User: What is the target, and where does the binder sit on it?

Model: The target is 6,7-dimethyl-8-ribityllumazine synthase from Pseudomonadota, an enzyme of riboflavin biosynthesis. The site is a patch of helices and loops around the end of a strand.

User: The target sequence is MYNIAIVTSQFNEPVTHKLTAGAKDFFNQVSEKINVSDYFKVPGAVELPLFCSRLAKTKKYDAILMLGAVIYGETDHYDYVCQQVSYGCQQVALKYDIPVIFGILTCQTAELAFARVGGEKGNKGFSCAKALIETLDELALIE

The starting nanobody is QVQLQESGGGLVQPGGSLRLSCAASGTLSRIGATGWYRQAPGKERELVASIIGDGVPYYAESVEGRFTISRDNVKNTLYLQMNSLKPEDTAMYYCRDEGSRSWGQGTQVTVSS

Here is the predicted structure of the unmutated complex.
């Protein structure tokens, strides 16, 4: 039975709320494996690493799912945001020794992002939730 | 700094139509979503319709086919055409521009016989 935190950045909300819905769909399919699933929101993707670090520090959760969308044309900051969140995600996972799943879309266009939240390419939120549980199951085999 | 002001709400019978406007004091952002949310009494604010940049509009399932969002970049105005209104559409409607982090003050829509 796992305790899971899900943190969704709100920026690009038409995309990000679908990521959360996809993750919820997967967790409902495996509800017998989940003890607690807590959902949180932050304003944008850059807030995800700090918020997730604070959650990991509580030692309450076995894993964290980061959800968000960064779409090119968010000006000069696109590359910085993608690098900051990607690096921050990994730093939290390694510092606190828990899976932190990077469920953040980094897309050139809104259409590409929509394709990955229930469109032709499935739902990234769903697949990342699945990867989170699979990772936890594999980690449990390590003695 | 961008100020948003909604207008066009009111009382309408079921099946009726309203057109909401959201006038911006400056340029509506091309970064992030610009759209409409609504909040009924005792409920959380929910996304109704939005546009990310120049992309295809997004609509909540409950309003798809009945509502149309559009954006006039010359007038810096966002519109919501609401057709076939239902009592369930009764709410305060808010304009949101994510790029400028701005919300409007809201306009009331009431659908009642």
């Amino acid at each position: 039975m796992y305790n899971i935190a899900i943190v969704t950045s709100q920026f690009n909300e038409p995309v990000t709320h679908k990521l959360t819905a996809g993750a919820k769909d997967f967790f409902n399919q495996v509800s017998e494996k989940i003890n607690v699933s807590d959902y949180f929101k932050v304003p944008g993707a850059v807030e995800l690493p700090l918020f997730c670090s604070r959650l990991a520090k509580t030692k309450k959760y076995d894993a964290i799912l980061m959800l968000g969308a960064v779409i090119y044309g968010e000006t000069d900051h696109y590359d910085y945001v993608c690098q900051q969140v990607s690096y921050g995600c990994q730093q939290v996972a390694l510092k606190y020794d828990i899976p932190v799943i990077f469920g953040i879309l980094t897309c050139q266009t809104a259409e590409l992002a929509f394709a990955r939240v229930g469109g032709e390419k499935g739902n990234k939120g769903f697949s990342c939730a699945k990867a989170l549980i699979e990772t936890l199951d594999e980690l449990a085999l390590i003695e | 700094q961008v100020q948003l002001q909604e207008s066009g709400g009111g009382l309408v019978q079921p099946g009726g139509s309203l057109r909401l406007s959201c006038a911006a004091s400056g340029t509506l952002s091309r970064i992030g979503a610009t759209g409409w949310y609504r909040q009924a009494p005792g409920k959380e604010r929910e996304l109704v319709a939005s546009i990310i940049g120049d992309g295809v509009p997004y609509y909540a399932e409950s309003v798809e086919g009945r509502f149309t969002i559009s954006r006039d970049n010359v007038k810096n105005t966002l519109y919501l055409q609401m057709n076939s209104l239902k009592p369930e559409d009764t709410a305060m409607y808010y304009c949101r521009d994510e790029g400028s982090r701005s919300w409007g003050q809201g306009t009331q829509v009431t659908v009642s016989s």

How should I read the results?

Model: Every structure and every effect on binding is computed, a judgment from modelling the interface rather than a measurement. Numbering runs sequentially along each chain, not by an antibody scheme. All edits are in the binder, and each mutant is compared with the parent sequence, the best design so far.

User: What happens with Ile31Glu in CDR1, plus Glu98Ile and Arg101Leu in CDR3?

Model: Computed binding goes down sharply. In the parent, Ile31 rests against target Phe11 and Gly73, Glu98 hydrogen-bonds to the backbone of target Asn12 and Glu13, and Arg101 grazes target Pro43. Isoleucine's side chain cannot make those bonds, a plausible cost, but the mutant has no reliable placement to inspect.

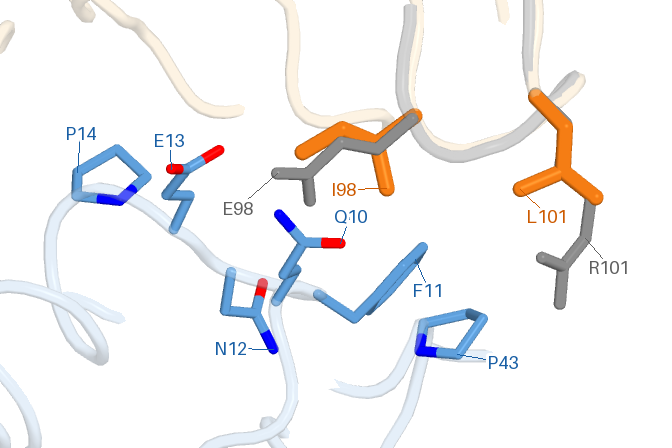
Glu98Ile and Arg101Leu on the parent's pose near target Phe11, Glu13 and Pro43, with old side chains gray, new ones orange and target residues blue. Each close-up shows one of several predicted models, with close polar atoms joined by dashes; a bond that most other predictions lack is treated as absent in the text.

User: And Ile31Phe with Gly55Ala in CDR2?

Model: Computed binding is essentially unchanged, so the parent stays. Phe31 keeps the contact with target Phe11 but loses Gly73, while Ala55 only skims target Ala110 and Glu111. Binder Tyr58 also stops packing against target His17. The extra bulk seems to buy nothing.

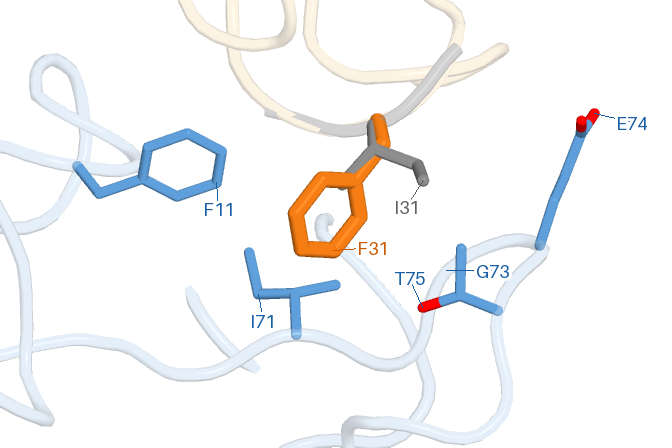
Ile31Phe beside target Phe11 and Gly73.

User: What about Ala33Leu in CDR1, with Gly55Asp and Val56Ala in CDR2?

Model: This mutant is far less likely to bind, by the model. Binder Ala33 sits against target Pro14, where leucine may be too large. Gly55 and Val56 lie by target Glu111, which could repel an aspartate. With no dependable pose, both ideas remain inferences.

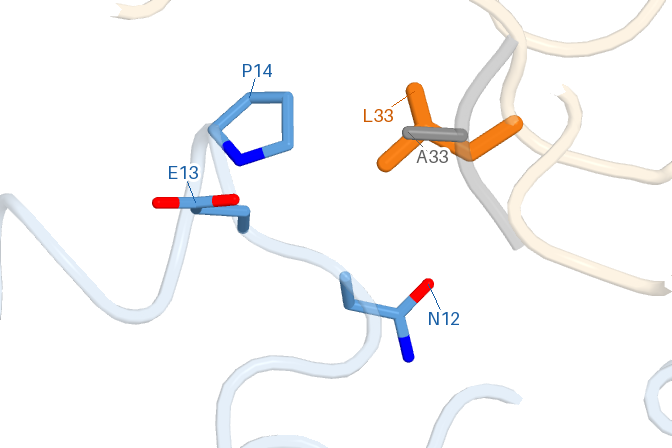
Ala33Leu on the parent's pose, near target Asn12, Glu13 and Pro14.

User: How do Gly55Lys, Glu98His and Gly99Arg fare?

Model: Together they are computed to be strongly unfavorable. Positive charge might seem to suit target Glu111 and Glu13, yet no convincing complex forms. The binder gives up Glu98's hydrogen-bonding carboxylate and two flexible glycines, which lightly touch target Glu111 and Phe11.

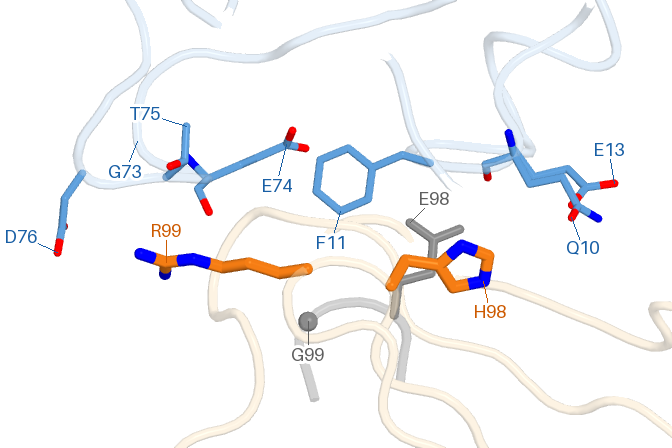
Glu98His and Gly99Arg near target Phe11, Glu13 and Glu74.

User: Take Ile31Pro, Gly32Ser, Val56Ala and Gly99Leu.

Model: These are expected to reduce affinity greatly. Binder Ile31 and Gly32 lie along target Phe11, and a proline followed by serine could reshape that stretch of CDR1. The mutant's position is too uncertain to separate this from the other edits.

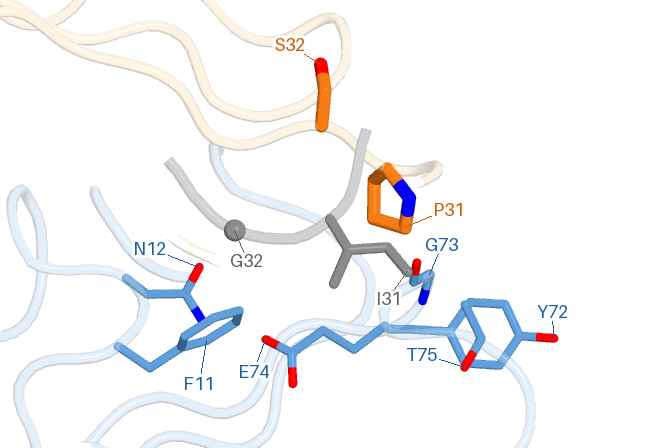
Ile31Pro and Gly32Ser on the parent's pose, near target Phe11, Asn12 and Gly73.

User: What do Ser50Asn, Ile52Met and Val56His in CDR2 do alongside Glu98Ser?

Model: Computed binding falls steeply, and the model cannot settle on a pose. In the parent, Ile52 nestles among target Asn12, Pro14, Ile71, Ala110 and Phe114, a largely nonpolar hollow. Methionine may fit it differently, and serine is probably too short for Glu98's hydrogen bonds.

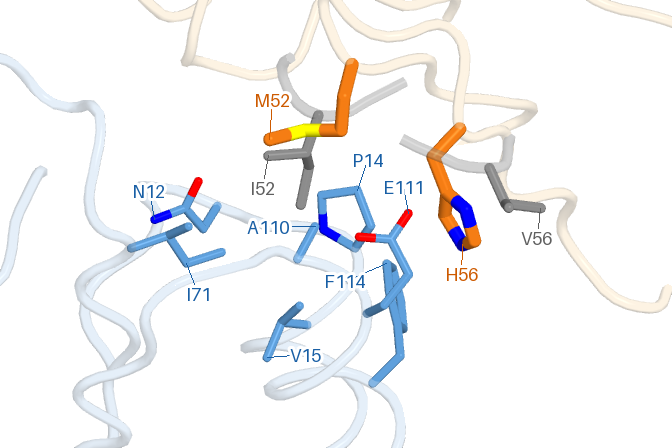
Ile52Met and Val56His on the parent's pose, near target Ile71, Glu111 and Phe114.

User: And Val56Pro with Gly99Tyr?

Model: The pair is expected to enhance affinity, and it becomes the parent sequence. Binder Val56's backbone hydrogen bond to target Glu111 gives way to packing by Pro56. Tyr99 only brushes target Phe11, and binder Ile52 loses target Phe114. These contacts hardly explain the gain, though proline may stiffen CDR2 helpfully.

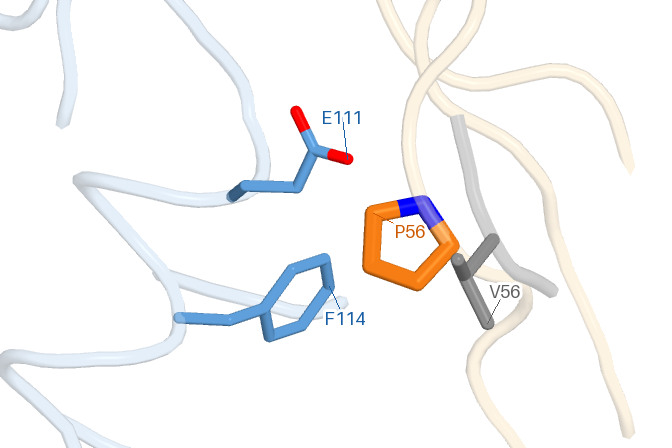
Val56Pro beside target Glu111 and Phe114.

User: What comes of Gly32Ser and Ile52Val?

Model: By the model, this mutant is much less likely to bind, and it has no trustworthy pose. Valine is a carbon shorter than isoleucine and may underfill the hollow by target Ile71 and Ala110. Serine also adds a polar group near target Phe11, so either edit could be responsible.

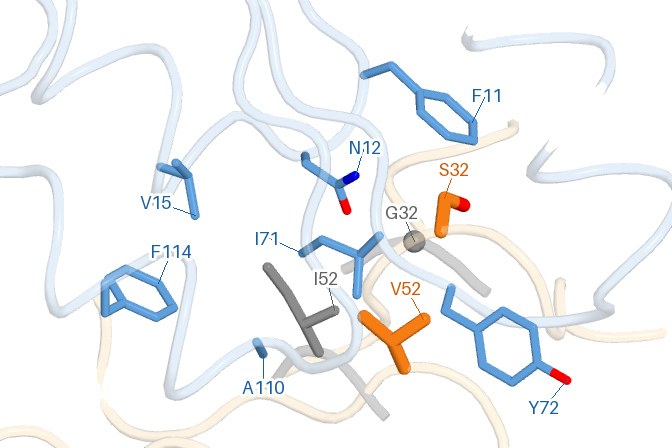
Ile52Val and Gly32Ser near target Phe11, Asn12, Ile71 and Ala110.

User: How about Ile31Asn, Gly55Asp, Tyr58Phe and Glu98Gln?

Model: The combination is computed to be very unfavorable. Binder Tyr58 lies across target Pro14, His17, Lys18 and Phe114 and hydrogen-bonds to His17, and phenylalanine lacks its hydroxyl. Asp55 again brings acid near target Glu111. Without a credible complex, no edit can be judged alone.

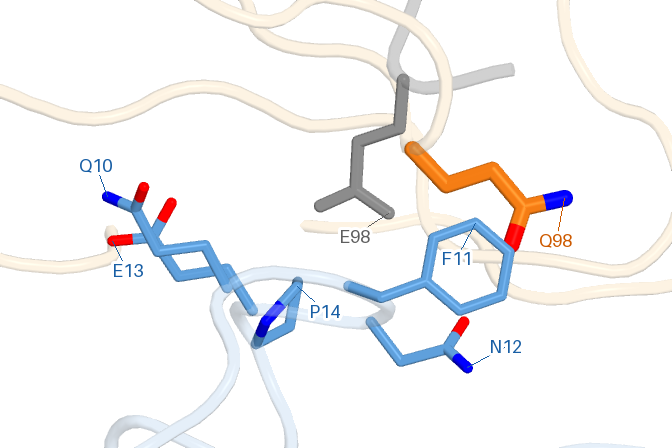
Glu98Gln near target Gln10, Asn12 and Glu13.

User: What follows from Ile31Lys, Ile52Phe and Tyr58Asp?

Model: Computed binding drops a long way, leaving no firm placement. All three edits replace packing residues. Phenylalanine may overfill the hollow by target Ile71, while lysine and aspartate put charges against the nonpolar surfaces of target Phe11 and Pro14.

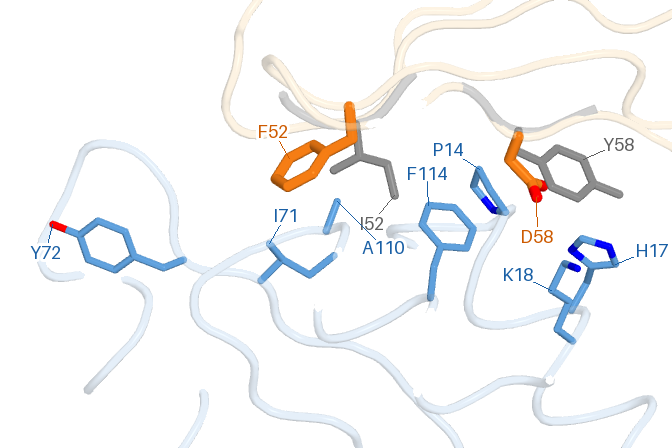
Ile52Phe and Tyr58Asp on the parent's pose, near target Pro14, His17, Ile71 and Phe114.

User: And Gly32Asp, Tyr58Phe and Glu98Leu?

Model: They are expected to reduce affinity substantially. The binder lands in a different pose: Asp32 forms a salt bridge with target Lys124, Phe58 meets target Tyr87, and Leu98 lies against target Cys89, Gln90 and Phe102. Losing the old hydrogen bonds to target Asn12, Glu13 and His17 may release it from the original site.

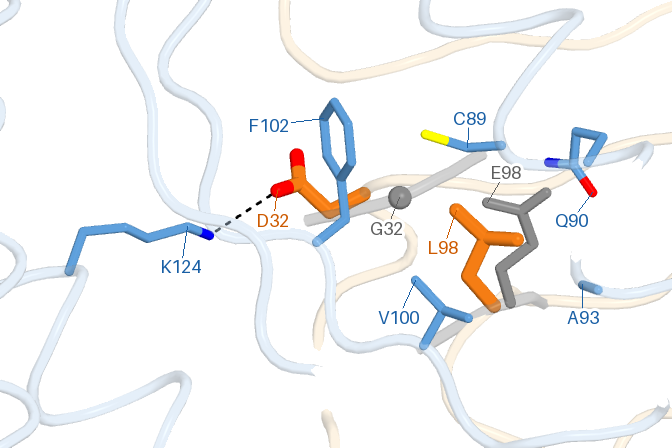
Glu98Leu and Gly32Asp near target Cys89, Phe102 and Lys124, with the parent laid onto the mutant's pose.

User: What about Tyr58Leu with Glu98Asn?

Model: The model rates this mutant far less likely to bind and cannot place it with confidence. Leucine gives up Tyr58's hydrogen bond to target His17. Asparagine, shorter than glutamate, may not reach the backbone of target Asn12 and Glu13.

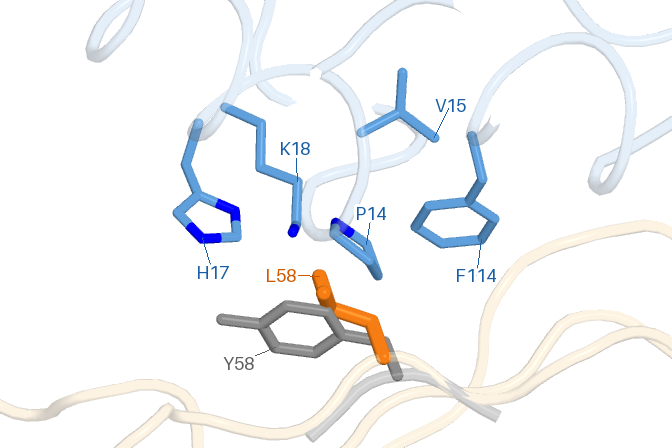
Tyr58Leu on the parent's pose, near target Pro14, His17 and Phe114.

User: How does Arg30Tyr in CDR1 do with Ser50Ile?

Model: Computed binding goes down heavily, with no well-defined pose. Tyrosine cannot keep binder Arg30's salt bridge with target Glu74. Ser50 just touches target Pro14, and a branched isoleucine may crowd that spot.

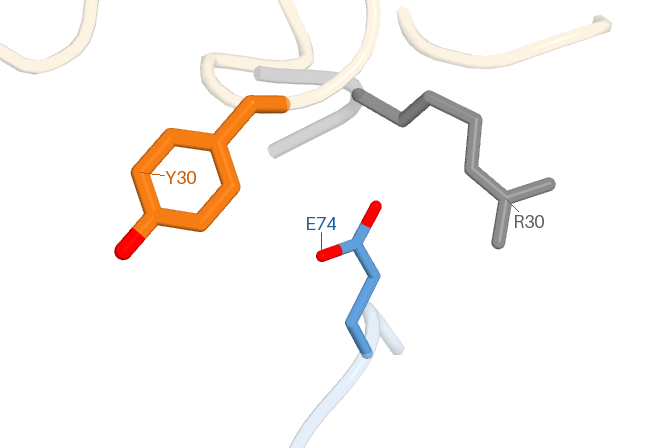
Arg30Tyr on the parent's pose, near target Glu74.

User: Consider Ile31Asn, Ile52Leu, Tyr58Leu and Glu98Gln.

Model: This set is computed to be favorable and becomes the parent sequence. The pose shifts. Asn31 leaves target Phe11 for Ile71 and hydrogen-bonds to the backbone of target Tyr72 and Ala110. Leu52 keeps isoleucine's contacts and adds target Val15 and Phe114, while Leu58 lies against target Glu13, Pro14 and His17.

Gln98 bonds to the backbone of target Gln10 and Asn12, and also to Glu13, replacing a like-charge encounter with a hydrogen bond. Elsewhere, binder Arg30 pairs with target Glu111, Ala33 bonds to target Asn12 and Ser50 to target Glu13, although binder Ala33, Tyr37 and Leu47 lose packing contacts. Three of these edits also appear in unfavorable mutants, so their value seems to depend on context.

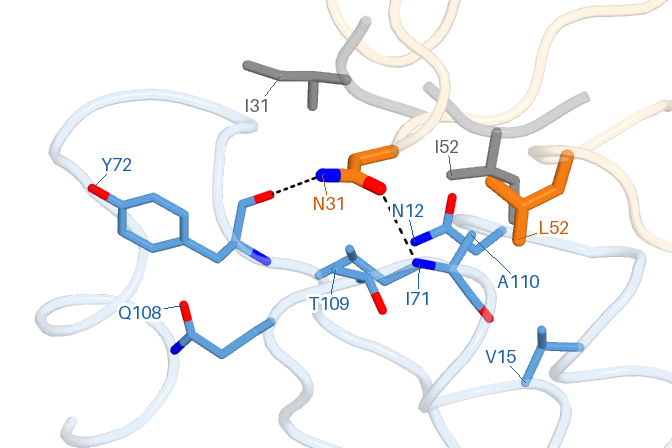
Ile52Leu and Ile31Asn near target Val15, Ile71, Tyr72 and Ala110.

User: What do Asn31Ile, Leu52Ile, Gln98Glu and Tyr99Gly do?

Model: Restoring these starting residues is expected to reduce affinity markedly. Ile31 contacts only target Gly73, Ile52 keeps just target Asn12 and Pro14, and Glu98 loses the bonds to target Gln10 and Glu13. Gly99 gives up the contacts Tyr99 makes with target Gly73 and Glu74 in the shifted pose. The new interactions of binder Arg30, Ala33 and Ser50 vanish too. Pro56 and Leu58 are still present, so they seem insufficient by themselves.

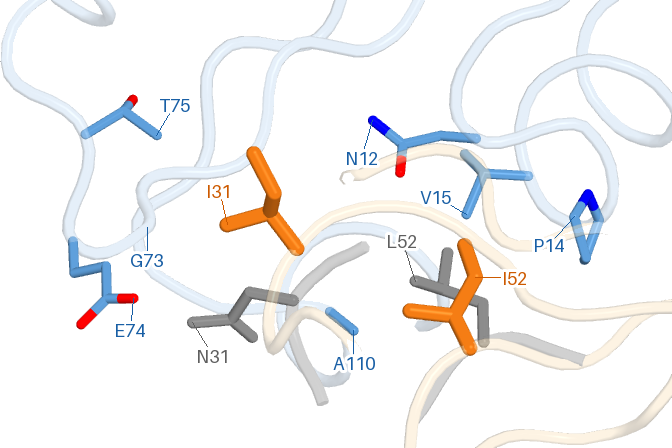
Leu52Ile and Asn31Ile near target Asn12, Pro14, Gly73 and Ala110.

User: And Gly32Ala, Tyr99Ala and Arg101His?

Model: Computed binding goes up, and all three edits carry forward. Binder Gly32 only grazes target Asn12, whereas Ala32 packs against target Phe11, perhaps a good use of one methyl group. Ala99 drops the contacts with target Gly73 and Glu74, suggesting the tyrosine is dispensable. Both Ala99 and His101 lightly touch target Phe11, where Arg101 has no steady contact. The credit cannot be divided among them.

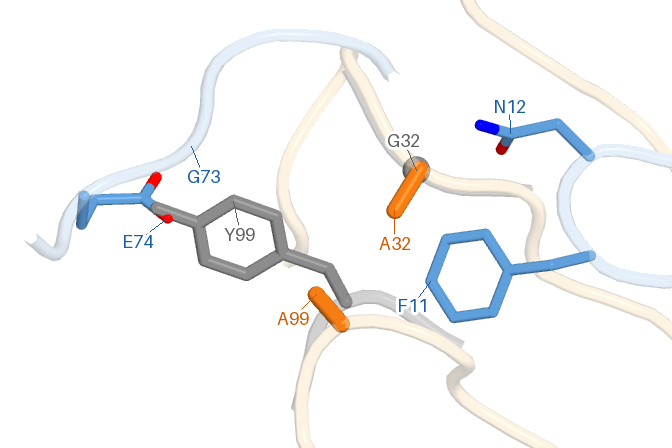
Tyr99Ala and Gly32Ala near target Phe11, Asn12, Gly73 and Glu74.

User: What happens with Arg30Phe and Ser50Gly?

Model: This mutant is less likely to bind, by the model, so the parent stays. Glycine loses Ser50's hydrogen bond to target Glu13 and most of its contact with target Pro14. That is the likelier cause, since binder Arg30 only skims the target near Ala110 in this parent, as does Phe30.

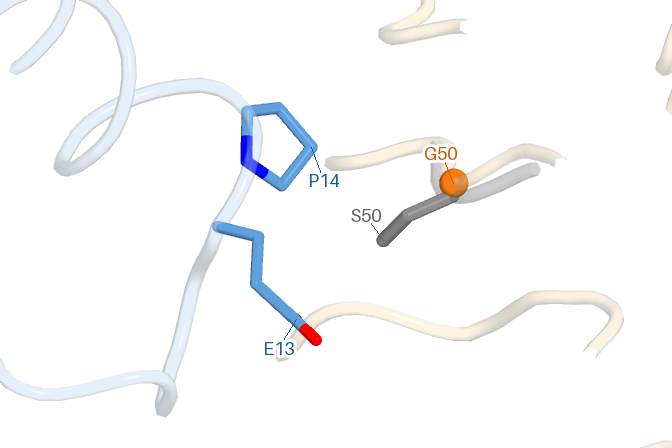
Ser50Gly beside target Glu13 and Pro14.

User: Which design comes out best overall?

Model: It is the starting nanobody with Ile31Asn, Gly32Ala, Ile52Leu, Val56Pro, Tyr58Leu, Glu98Gln, Gly99Ala and Arg101His. It has a confidently modelled interface and is far more likely to bind than the start, by the model.

Its sequence is QVQLQESGGGLVQPGGSLRLSCAASGTLSRNAATGWYRQAPGKERELVASILGDGPPLYAESVEGRFTISRDNVKNTLYLQMNSLKPEDTAMYYCRDQASHSWGQGTQVTVSS

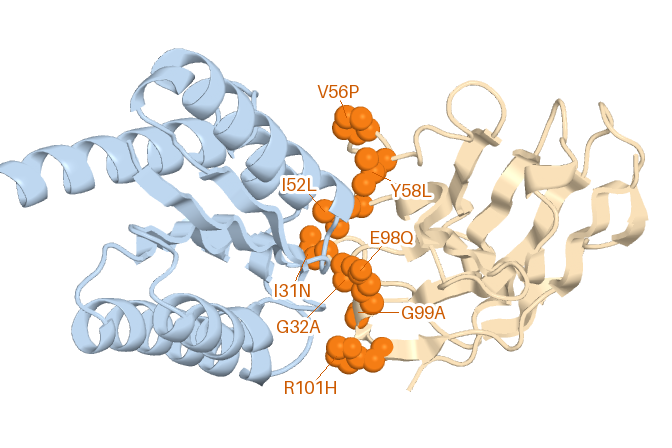
The final complex, with the target pale blue, the binder pale orange and side chains that differ from the start as orange spheres.

User: So what does this target want from a binder?

Model: The predictions favor a nonpolar center surrounded by neutral hydrogen-bonding groups. Binder Leu52 fills the hollow lined by target Pro14, Val15, Ile71, Ala110 and Phe114. Around it, Pro56 covers target Phe114, Leu58 lies on target Pro14 and His17, and a small Ala32 meets target Phe11.

Target Glu13 takes hydrogen bonds from binder Tyr37, Ser50 and Gln98, with Leu47 packed alongside. Gln98 also reaches the backbone of target Gln10 and Asn12, binder Asn31 bonds to the backbone of target Ala110, and the backbone of binder Ala33 holds target Asn12.

The predictions disfavor mutants with short or nonpolar residues at binder position 98, valine, methionine or phenylalanine at 52, replacements for Ser50, or added acid near target Glu111, where binder Asp54 already sits. All of those changes come bundled with others, so they are cautions, and the favored residues are best kept as a set.